Designing a nanobody against thioredoxin

A tryptophan sits directly before the Cys-Gly-Pro-Cys motif of this thioredoxin from the PVC group of bacteria, offering a broad aromatic ring to an approaching binder. Our binder is a nanobody, numbered sequentially along its chain, as is the target. Nothing here has been assayed: the structures and all effects on binding are a model's predictions.

Target sequence: MPGRIQEAGANEFDSIVASGVVLVDFWAQWCGPCLMQIPILEKVAQKWGDRVKFVKVNVDQNTSIAARHGIRSIPILLLYKDGRVVRQLVGVQSETALDSVLEAVTAAGS

Starting nanobody: QVQLVESGGGLVQAGGSLRLSCAASGFTVREAYSYWYRQAPGKEREWVAAIAAGSGRTRYADSVKGRFTISRDNAKNTVYLQMNSLKPEDTAVYYCNVARLATPYLMEFYWGQGTQVTVSA

The predicted pose of the binder on its target:
Amino acid sequence: MPGRIQEAGANEFDSIVASGVVLVDFWAQWCGPCLMQIPILEKVAQKWGDRVKFVKVNVDQNTSIAARHGIRSIPILLLYKDGRVVRQLVGVQSETALDSVLEAVTAAGS
Amino acid sequence: QVQLVESGGGLVQAGGSLRLSCAASGFTVREAYSYWYRQAPGKEREWVAAIAAGSGRTRYADSVKGRFTISRDNAKNTVYLQMNSLKPEDTAVYYCNVARLATPYLMEFYWGQGTQVTVSA
């Protein structure tokens, strides 16, 4: 069910990540590890969707976003808090790893 | 150990043709997604063409469809971009880019140095 992970393009990316907690998955259709990551993200999004926005960016369709972020490997997950990248997670992440990072970032009120 | 070396760029008149080559070492091009990108002066790098790992399915940017063809030669471990009916707006540095598994959980991108294509009116 793709309803909790939204696709983002160049025109809306900056506004989407500008506020709140946003987890961005950089991926491509041909990327086997990326496809492994998607169902894990869907499970995490079911749990965290009230507190965290989940976004995916297809690097084939959004080369300017990928270049701007220096993306040299995928999957890469960038965690934004109020427009600032606060975590970078390289490669496939387990549900447990994602839960821990999201708990840390959402619990850190400051 | 992954290396990509582009060649075949140069100066050509509008309407002419060039074939770019991207010779790869350290991996097998059949098992990687391969891309051509280009960057004109003062502009962001843009995607031009792709050829899929395995299947070899190709895709093209709208601006080059019908004029450019991406292909690969597994025996020479080389990816090509055949550019026909060239226009002055095709002038750019062209980059070869490939994506391959670095681990079972991560794919890495690799870039060549670029080759200049200049299309005169």

That tryptophan is the target's Trp30. At the start, nanobody Tyr33 and Tyr35 in CDR1 lie against it, and Arg59 in CDR2 forms a salt bridge with target Asp60. CDR3 supplies backbone hydrogen bonds, from its Tyr105, Met107 and Phe109 to target Val92, Ile74 and Arg72 respectively. Every substitution below is made in the nanobody and compared with the running best.

1. Problem: What happens when alanine 52, in CDR2, changes to arginine? Solution: The substitution is predicted to boost binding, and it becomes part of the running best. Neither the alanine nor the arginine keeps a consistent contact with the target at this stage, so the contacts leave the gain unexplained.

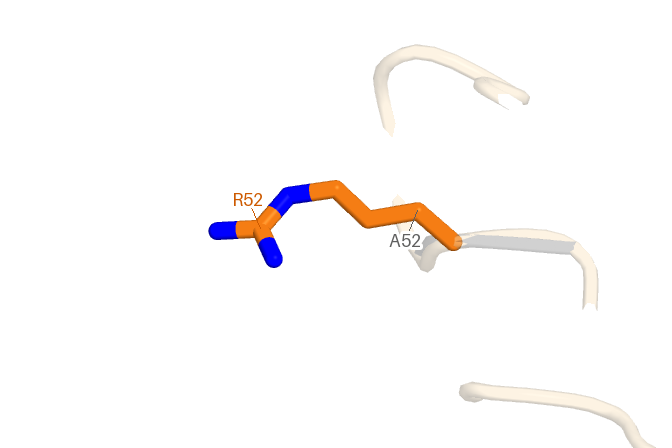
Alanine 52 to arginine, with the old binder laid onto the new pose, the old side chain gray and the new one orange; target residues, blue in these close-ups, are too distant to appear. Only one of the repeated predictions is pictured each time, with dashes for its possible hydrogen bonds; a bond that most other predictions lack is treated as absent in the text.

2. Problem: How does the design respond to arginine 59 to valine, also in CDR2? Solution: Predicted binding diminishes, and the arginine stays. In the running best, Arg59 rests against target Trp30, whereas valine makes no lasting contact. An arginine can lay its long chain and flat, charged tip along an aromatic ring, and valine probably lacks the reach.

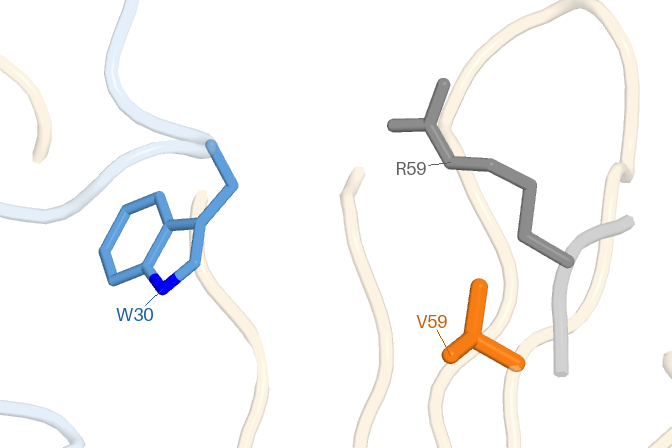
Arginine 59 to valine, shown with target Trp30.

3. Problem: And what of arginine 59 to phenylalanine? Solution: This too is predicted to diminish binding and is set aside. The contact with target Trp30 again disappears, with nothing in its place. Since both a small and a large hydrophobic residue fall short, the position seems to benefit from arginine's flexible length, its charge, or both.

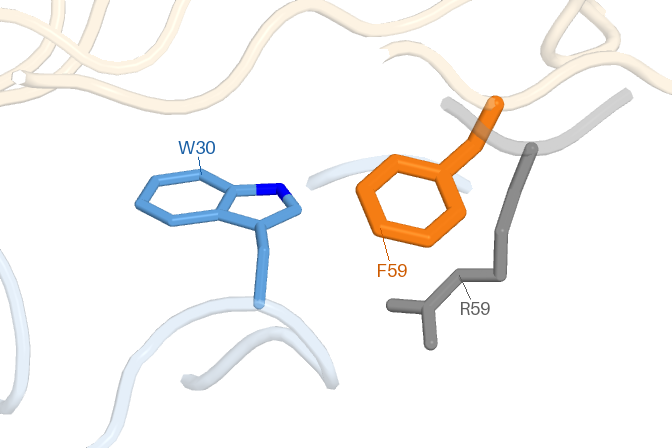
Arginine 59 to phenylalanine, shown with target Trp30.

4. Problem: In CDR3, what follows from methionine 107 to tyrosine? Solution: Binding is predicted to stay about level, so methionine remains. Both residues touch target Cys31 and hydrogen-bond through the backbone to target Ile74, and the tyrosine ring also reaches target Trp30 and Pro33.

Elsewhere, nanobody Tyr33 gains contact with target Trp30 as Tyr35 loses it, and nanobody Tyr35 takes over from Tyr37 in hydrogen-bonding to target Asp60. These gains and losses may simply cancel.

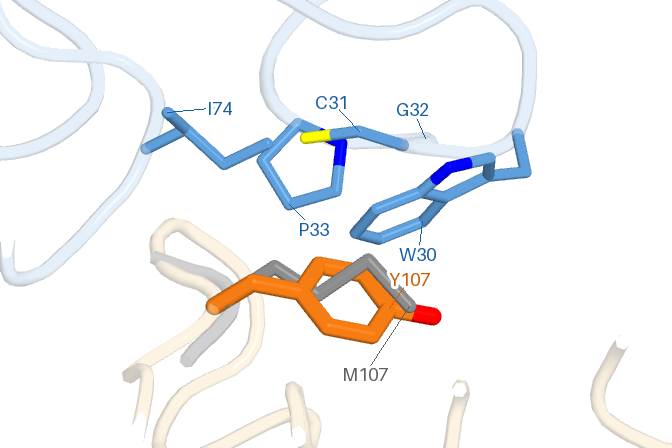
Methionine 107 to tyrosine, with target Trp30, Cys31, Pro33 and Ile74.

5. Problem: What does methionine 107 to alanine do? Solution: The model expects diminished binding, and the running best stands. Alanine keeps the backbone bond to target Ile74 and touches target Trp30, but gives up target Cys31. Methionine and tyrosine both reach that cysteine, which suggests that enough bulk to cover it matters.

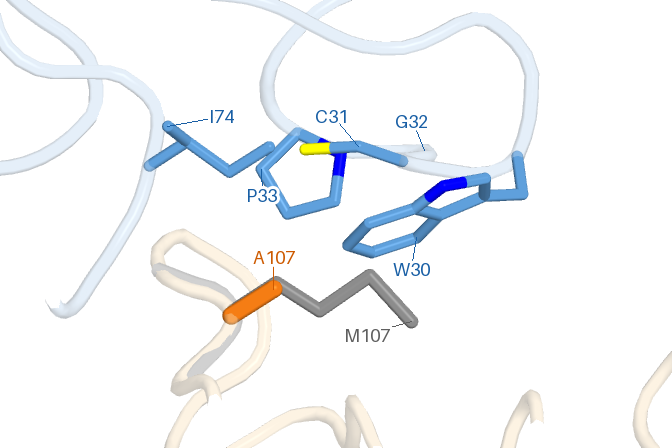
Methionine 107 to alanine, with target Trp30, Cys31, Pro33 and Ile74.

6. Problem: What is the effect of glutamate 108 to arginine, a charge reversal in CDR3? Solution: Predicted binding is essentially unchanged, and glutamate is retained. Either side chain only grazes target Arg72 and Ser73. One might expect repulsion between neighboring arginines, but the contact is apparently too slight for charge to count.

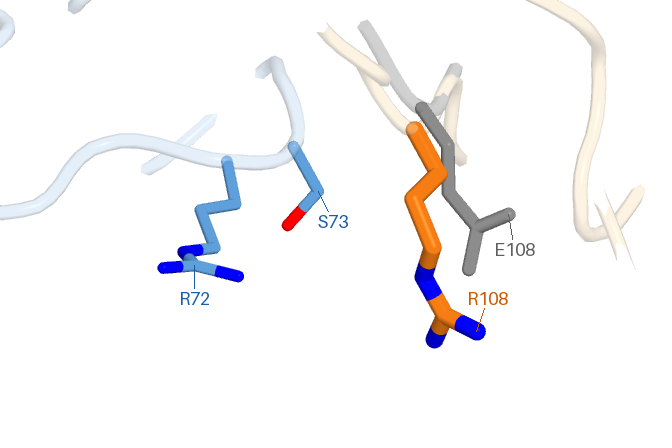
Glutamate 108 to arginine, beside target Arg72 and Ser73.

7. Problem: How does leucine 106 to serine, in the same loop, fare? Solution: It is predicted to diminish binding and is dropped. Leucine nestles against target Ser73, Ile74, Val90 and Gly91, while serine merely brushes target Pro33, Ile74, Pro75 and Gly91. This surface is largely nonpolar, and a small hydroxyl-bearing residue probably leaves it poorly filled.

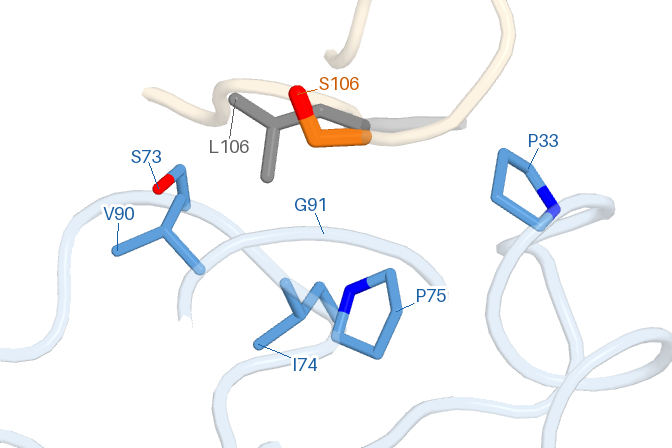
Leucine 106 to serine, among target Ser73, Ile74, Pro75, Val90 and Gly91.

8. Problem: What comes of phenylalanine 109 to valine, further along CDR3? Solution: Binding is computed to diminish, so phenylalanine stays. The backbone bond to target Arg72 survives, but the side chain now leans on that arginine instead of target Ile74.

Nanobody Tyr33 and Tyr35 make new contacts with target Trp30, while nanobody Tyr37 loses its packing against target Asp60 and nanobody Leu106 parts from target Ile74. Valine may be too short to cover Ile74, although these other shifts cloud the explanation.

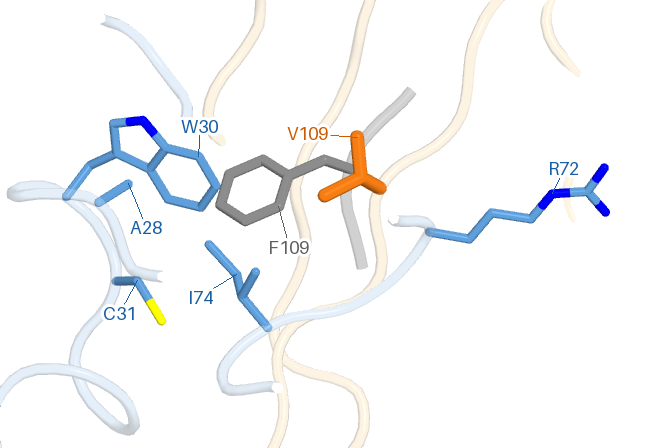
Phenylalanine 109 to valine, with target Trp30, Arg72 and Ile74.

9. Problem: What happens with proline 104 to arginine, in CDR3? Solution: No clear change in binding is predicted, and proline is kept. Both residues skim target Pro33 and Met36. This looks like an edge of the interface, where a flexible, charged side chain can turn toward water at little cost.

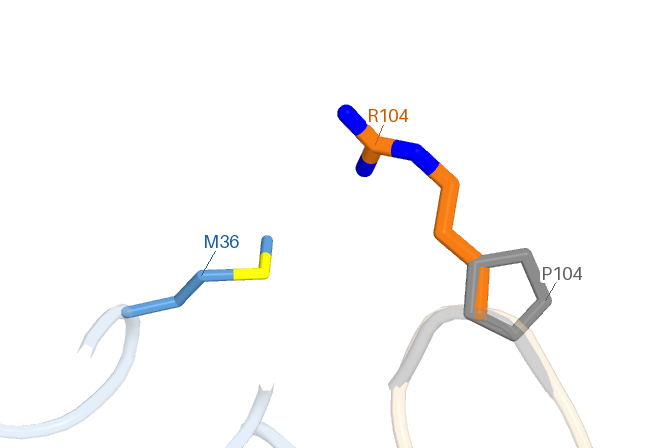
Proline 104 to arginine, near target Met36.

10. Problem: And if the substitution is proline 104 to tryptophan? Solution: Diminished binding is the prediction, and the running best is unaltered. Tryptophan settles against target Met36 more firmly than proline does, but nanobody Tyr105 loses its own contact with that methionine. The rigid ring seems to compete with its neighbor, so a new contact need not be a net gain.

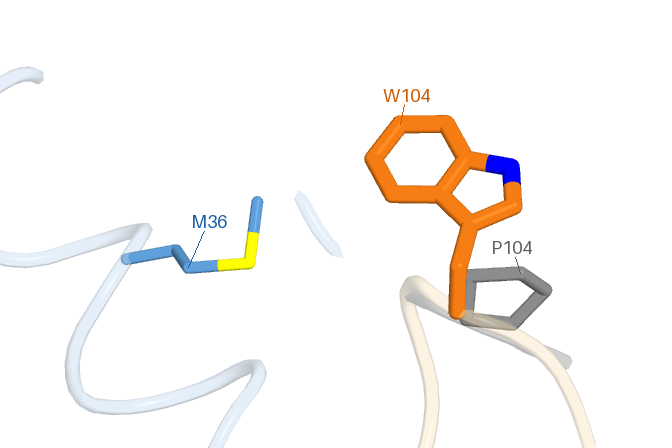
Proline 104 to tryptophan, near target Met36.

11. Problem: What should we expect from leucine 106 to phenylalanine? Solution: It is predicted to diminish binding sharply and is discarded. The model cannot place this variant on the target with confidence, so there are no new contacts to interpret. Leucine fits against target Ser73, Ile74, Val90 and Gly91, and a plausible inference is that this space cannot take a wide ring.

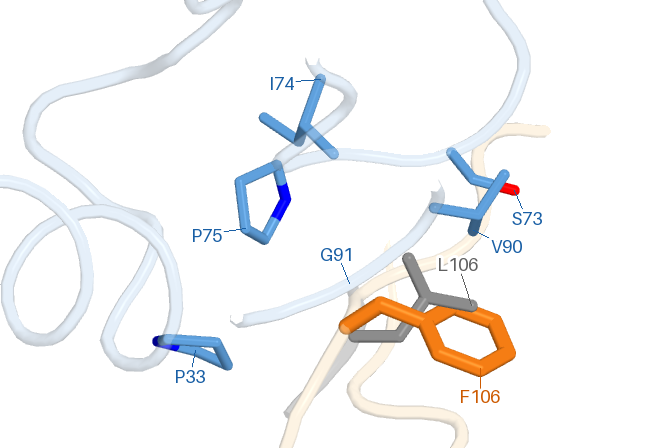
Leucine 106 to phenylalanine, among target Ser73, Ile74, Pro75, Val90 and Gly91.

12. Problem: How does the design take methionine 107 to asparagine? Solution: Predicted binding diminishes steeply, and methionine stays. No reliable docked arrangement emerges to compare with methionine's contacts at target Cys31 and Ile74. A short polar amide would be costly to bury here, which could explain why it does worse than alanine, while the long methionine and aromatic tyrosine are both accommodated.

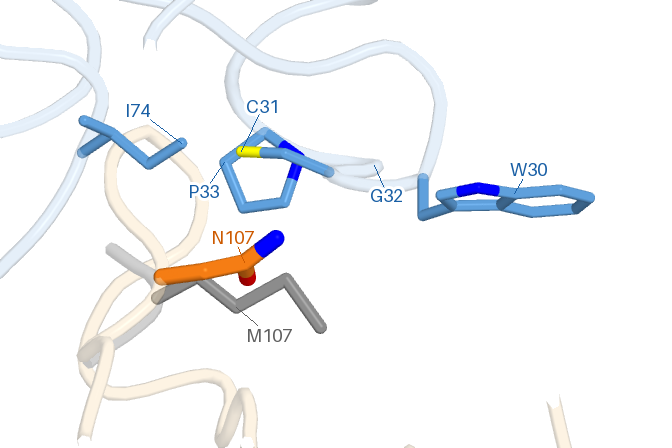
Methionine 107 to asparagine, laid onto the earlier design's pose, with target Trp30, Cys31, Pro33 and Ile74.

13. Problem: What does glutamate 108 to lysine bring? Solution: Binding is predicted to hold steady, and the substitution is not adopted. Lysine lies against target Ser73, where glutamate only glances off Ser73 and Arg72. With glutamate, arginine and lysine performing alike, this side chain appears to contribute little.

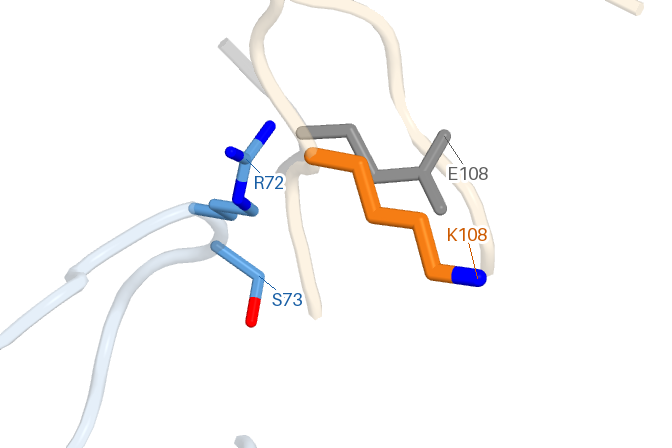
Glutamate 108 to lysine, beside target Arg72 and Ser73.

14. Problem: What is the result of phenylalanine 109 to tyrosine? Solution: The added hydroxyl is predicted to diminish binding, and phenylalanine remains. Tyrosine preserves the backbone bond to target Arg72 and the contact with Ile74, and adds packing against target Val59 and Arg72. Nanobody Tyr33 also meets target Trp30.

However, Tyr37 in the nanobody framework loses both its hydrogen bond and its packing with target Asp60. The longer, more polar ring may disturb that neighboring interaction.

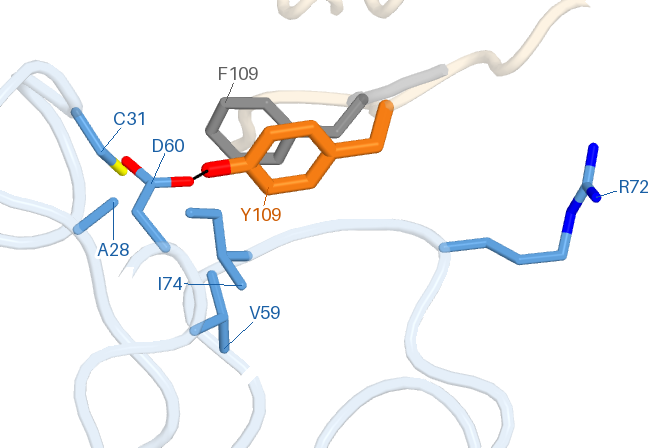
Phenylalanine 109 to tyrosine, with target Val59, Asp60, Arg72 and Ile74.

15. Problem: At the base of CDR3, what does alanine 99 to arginine do? Solution: The model predicts a boost in binding, and Arg99 joins Arg52 in the running best. Alanine has no persistent target contact, whereas arginine extends to target Trp30, whose ring is a natural partner for a positive charge.

Meanwhile nanobody Tyr35 leaves target Trp30, and nanobody Tyr37 leaves target Asp60. The arginine's reach presumably outweighs these losses, though losing Tyr37's contacts evidently does not settle an outcome by itself.

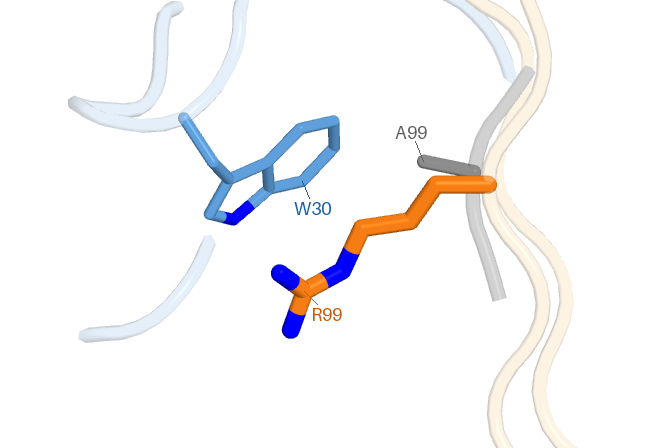
Alanine 99 to arginine, shown with target Trp30.

16. Problem: With Arg99 in place, what follows from phenylalanine 109 to isoleucine? Solution: It is predicted to boost binding greatly and is carried forward. Phenylalanine by now spreads across target Trp30, Val59, Ile71, Arg72, Ser73 and Ile74. Isoleucine confines itself to the stretch from Arg72 to Ile74 and keeps the backbone bond to Arg72.

Nanobody Tyr37 regains its hydrogen bond to target Asp60 and meets target Thr63, and nanobody Tyr33 comes against target Trp30. Nanobody Arg99 and Met107 leave that tryptophan, and Leu106 leaves target Ile74. Isoleucine may be long enough to reach Ile74, unlike valine, yet compact enough to let the surrounding interface settle. Valine and tyrosine were tried without Arg99, however, so the comparison is imperfect.

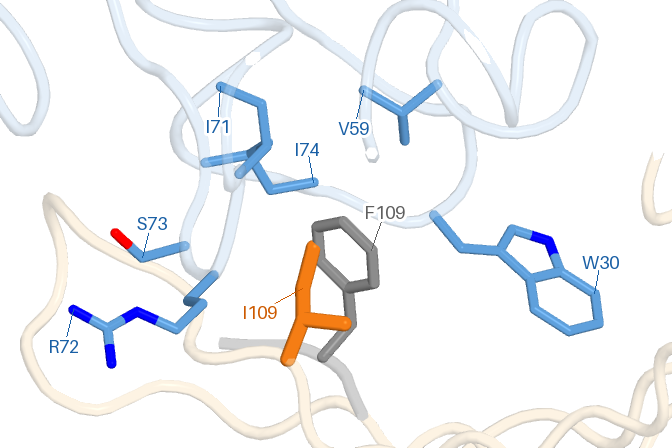
Phenylalanine 109 to isoleucine, with target Trp30, Val59 and Ile71 through Ile74.

17. Problem: Back in CDR2, how does arginine 57 to isoleucine fare? Solution: Predicted binding is much the same, and arginine stays. Each residue makes only marginal contact with target Trp30, which probably explains why trading a charge for a hydrophobic group matters so little.

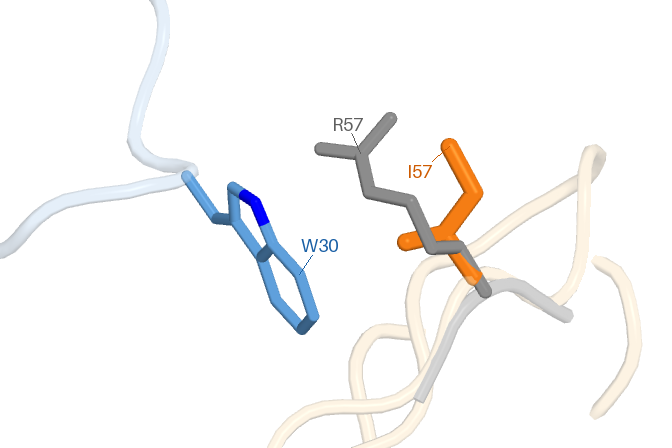
Arginine 57 to isoleucine, near target Trp30.

18. Problem: What happens with leucine 106 to valine? Solution: The effect on binding is predicted to be about neutral, so leucine is kept. Leucine now touches target Ser73 and Val90, while valine touches target Gly91. Taken with serine and phenylalanine, both tried on an earlier running best, this suggests a preference for a branched aliphatic residue of moderate size.

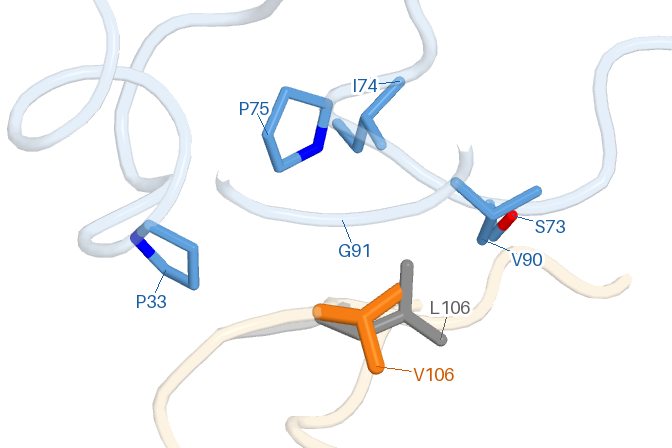
Leucine 106 to valine, among target Ser73, Ile74, Pro75, Val90 and Gly91.

The best design overall is the one from round 16, carrying alanine 52 to arginine, alanine 99 to arginine and phenylalanine 109 to isoleucine. It is predicted to bind far better than the starting nanobody, and its interface is modelled with confidence.

Final nanobody: QVQLVESGGGLVQAGGSLRLSCAASGFTVREAYSYWYRQAPGKEREWVAAIRAGSGRTRYADSVKGRFTISRDNAKNTVYLQMNSLKPEDTAVYYCNVRRLATPYLMEIYWGQGTQVTVSA

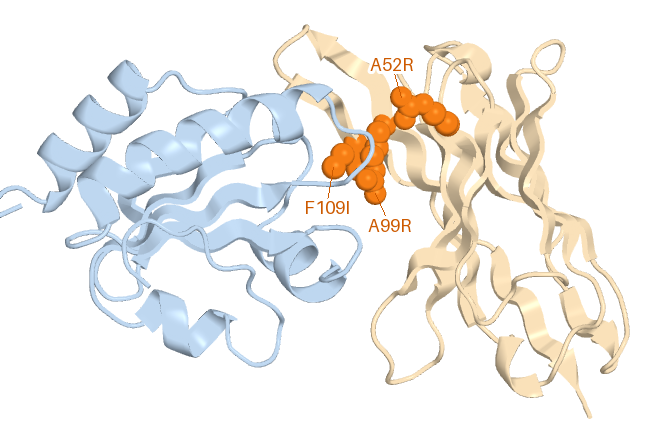
The whole final complex, with the target pale blue, the binder pale orange and the side chains that differ from the start as orange spheres.

So what does this target want from a binder? The predictions favor a CDR3 that hydrogen-bonds through its backbone to target Arg72, Ile74 and Val92 and covers the surface between them with well-sized side chains. On the nanobody, that means isoleucine at 109, leucine or valine at 106, and methionine or tyrosine at 107, over target Cys31. Nanobody Tyr105 covers target Met36 and Val92, and Leu101 covers target Pro33, though neither was varied.

Around target Trp30 and Asp60, the predictions favor arginines at nanobody positions 52, 59 and 99. In the final model, Arg52 and Arg59 join nanobody Tyr33 and Ala50 against the tryptophan, Arg59 hydrogen-bonds to target Gln29, and Arg99 forms a salt bridge with Asp60. The framework also takes part, with Tyr37, Glu44 and the backbone of Arg45 hydrogen-bonding to target Asp60, Ser64 and Thr63 respectively.

The predictions argue against serine or phenylalanine at nanobody position 106, alanine or asparagine at 107, valine or tyrosine at 109, valine or phenylalanine at 59, and tryptophan at 104. Positions 57 and 108 tolerate the substitutions tried but gain nothing from them. Throughout, a close match in size and polarity appears to count for more than simply touching more of the target.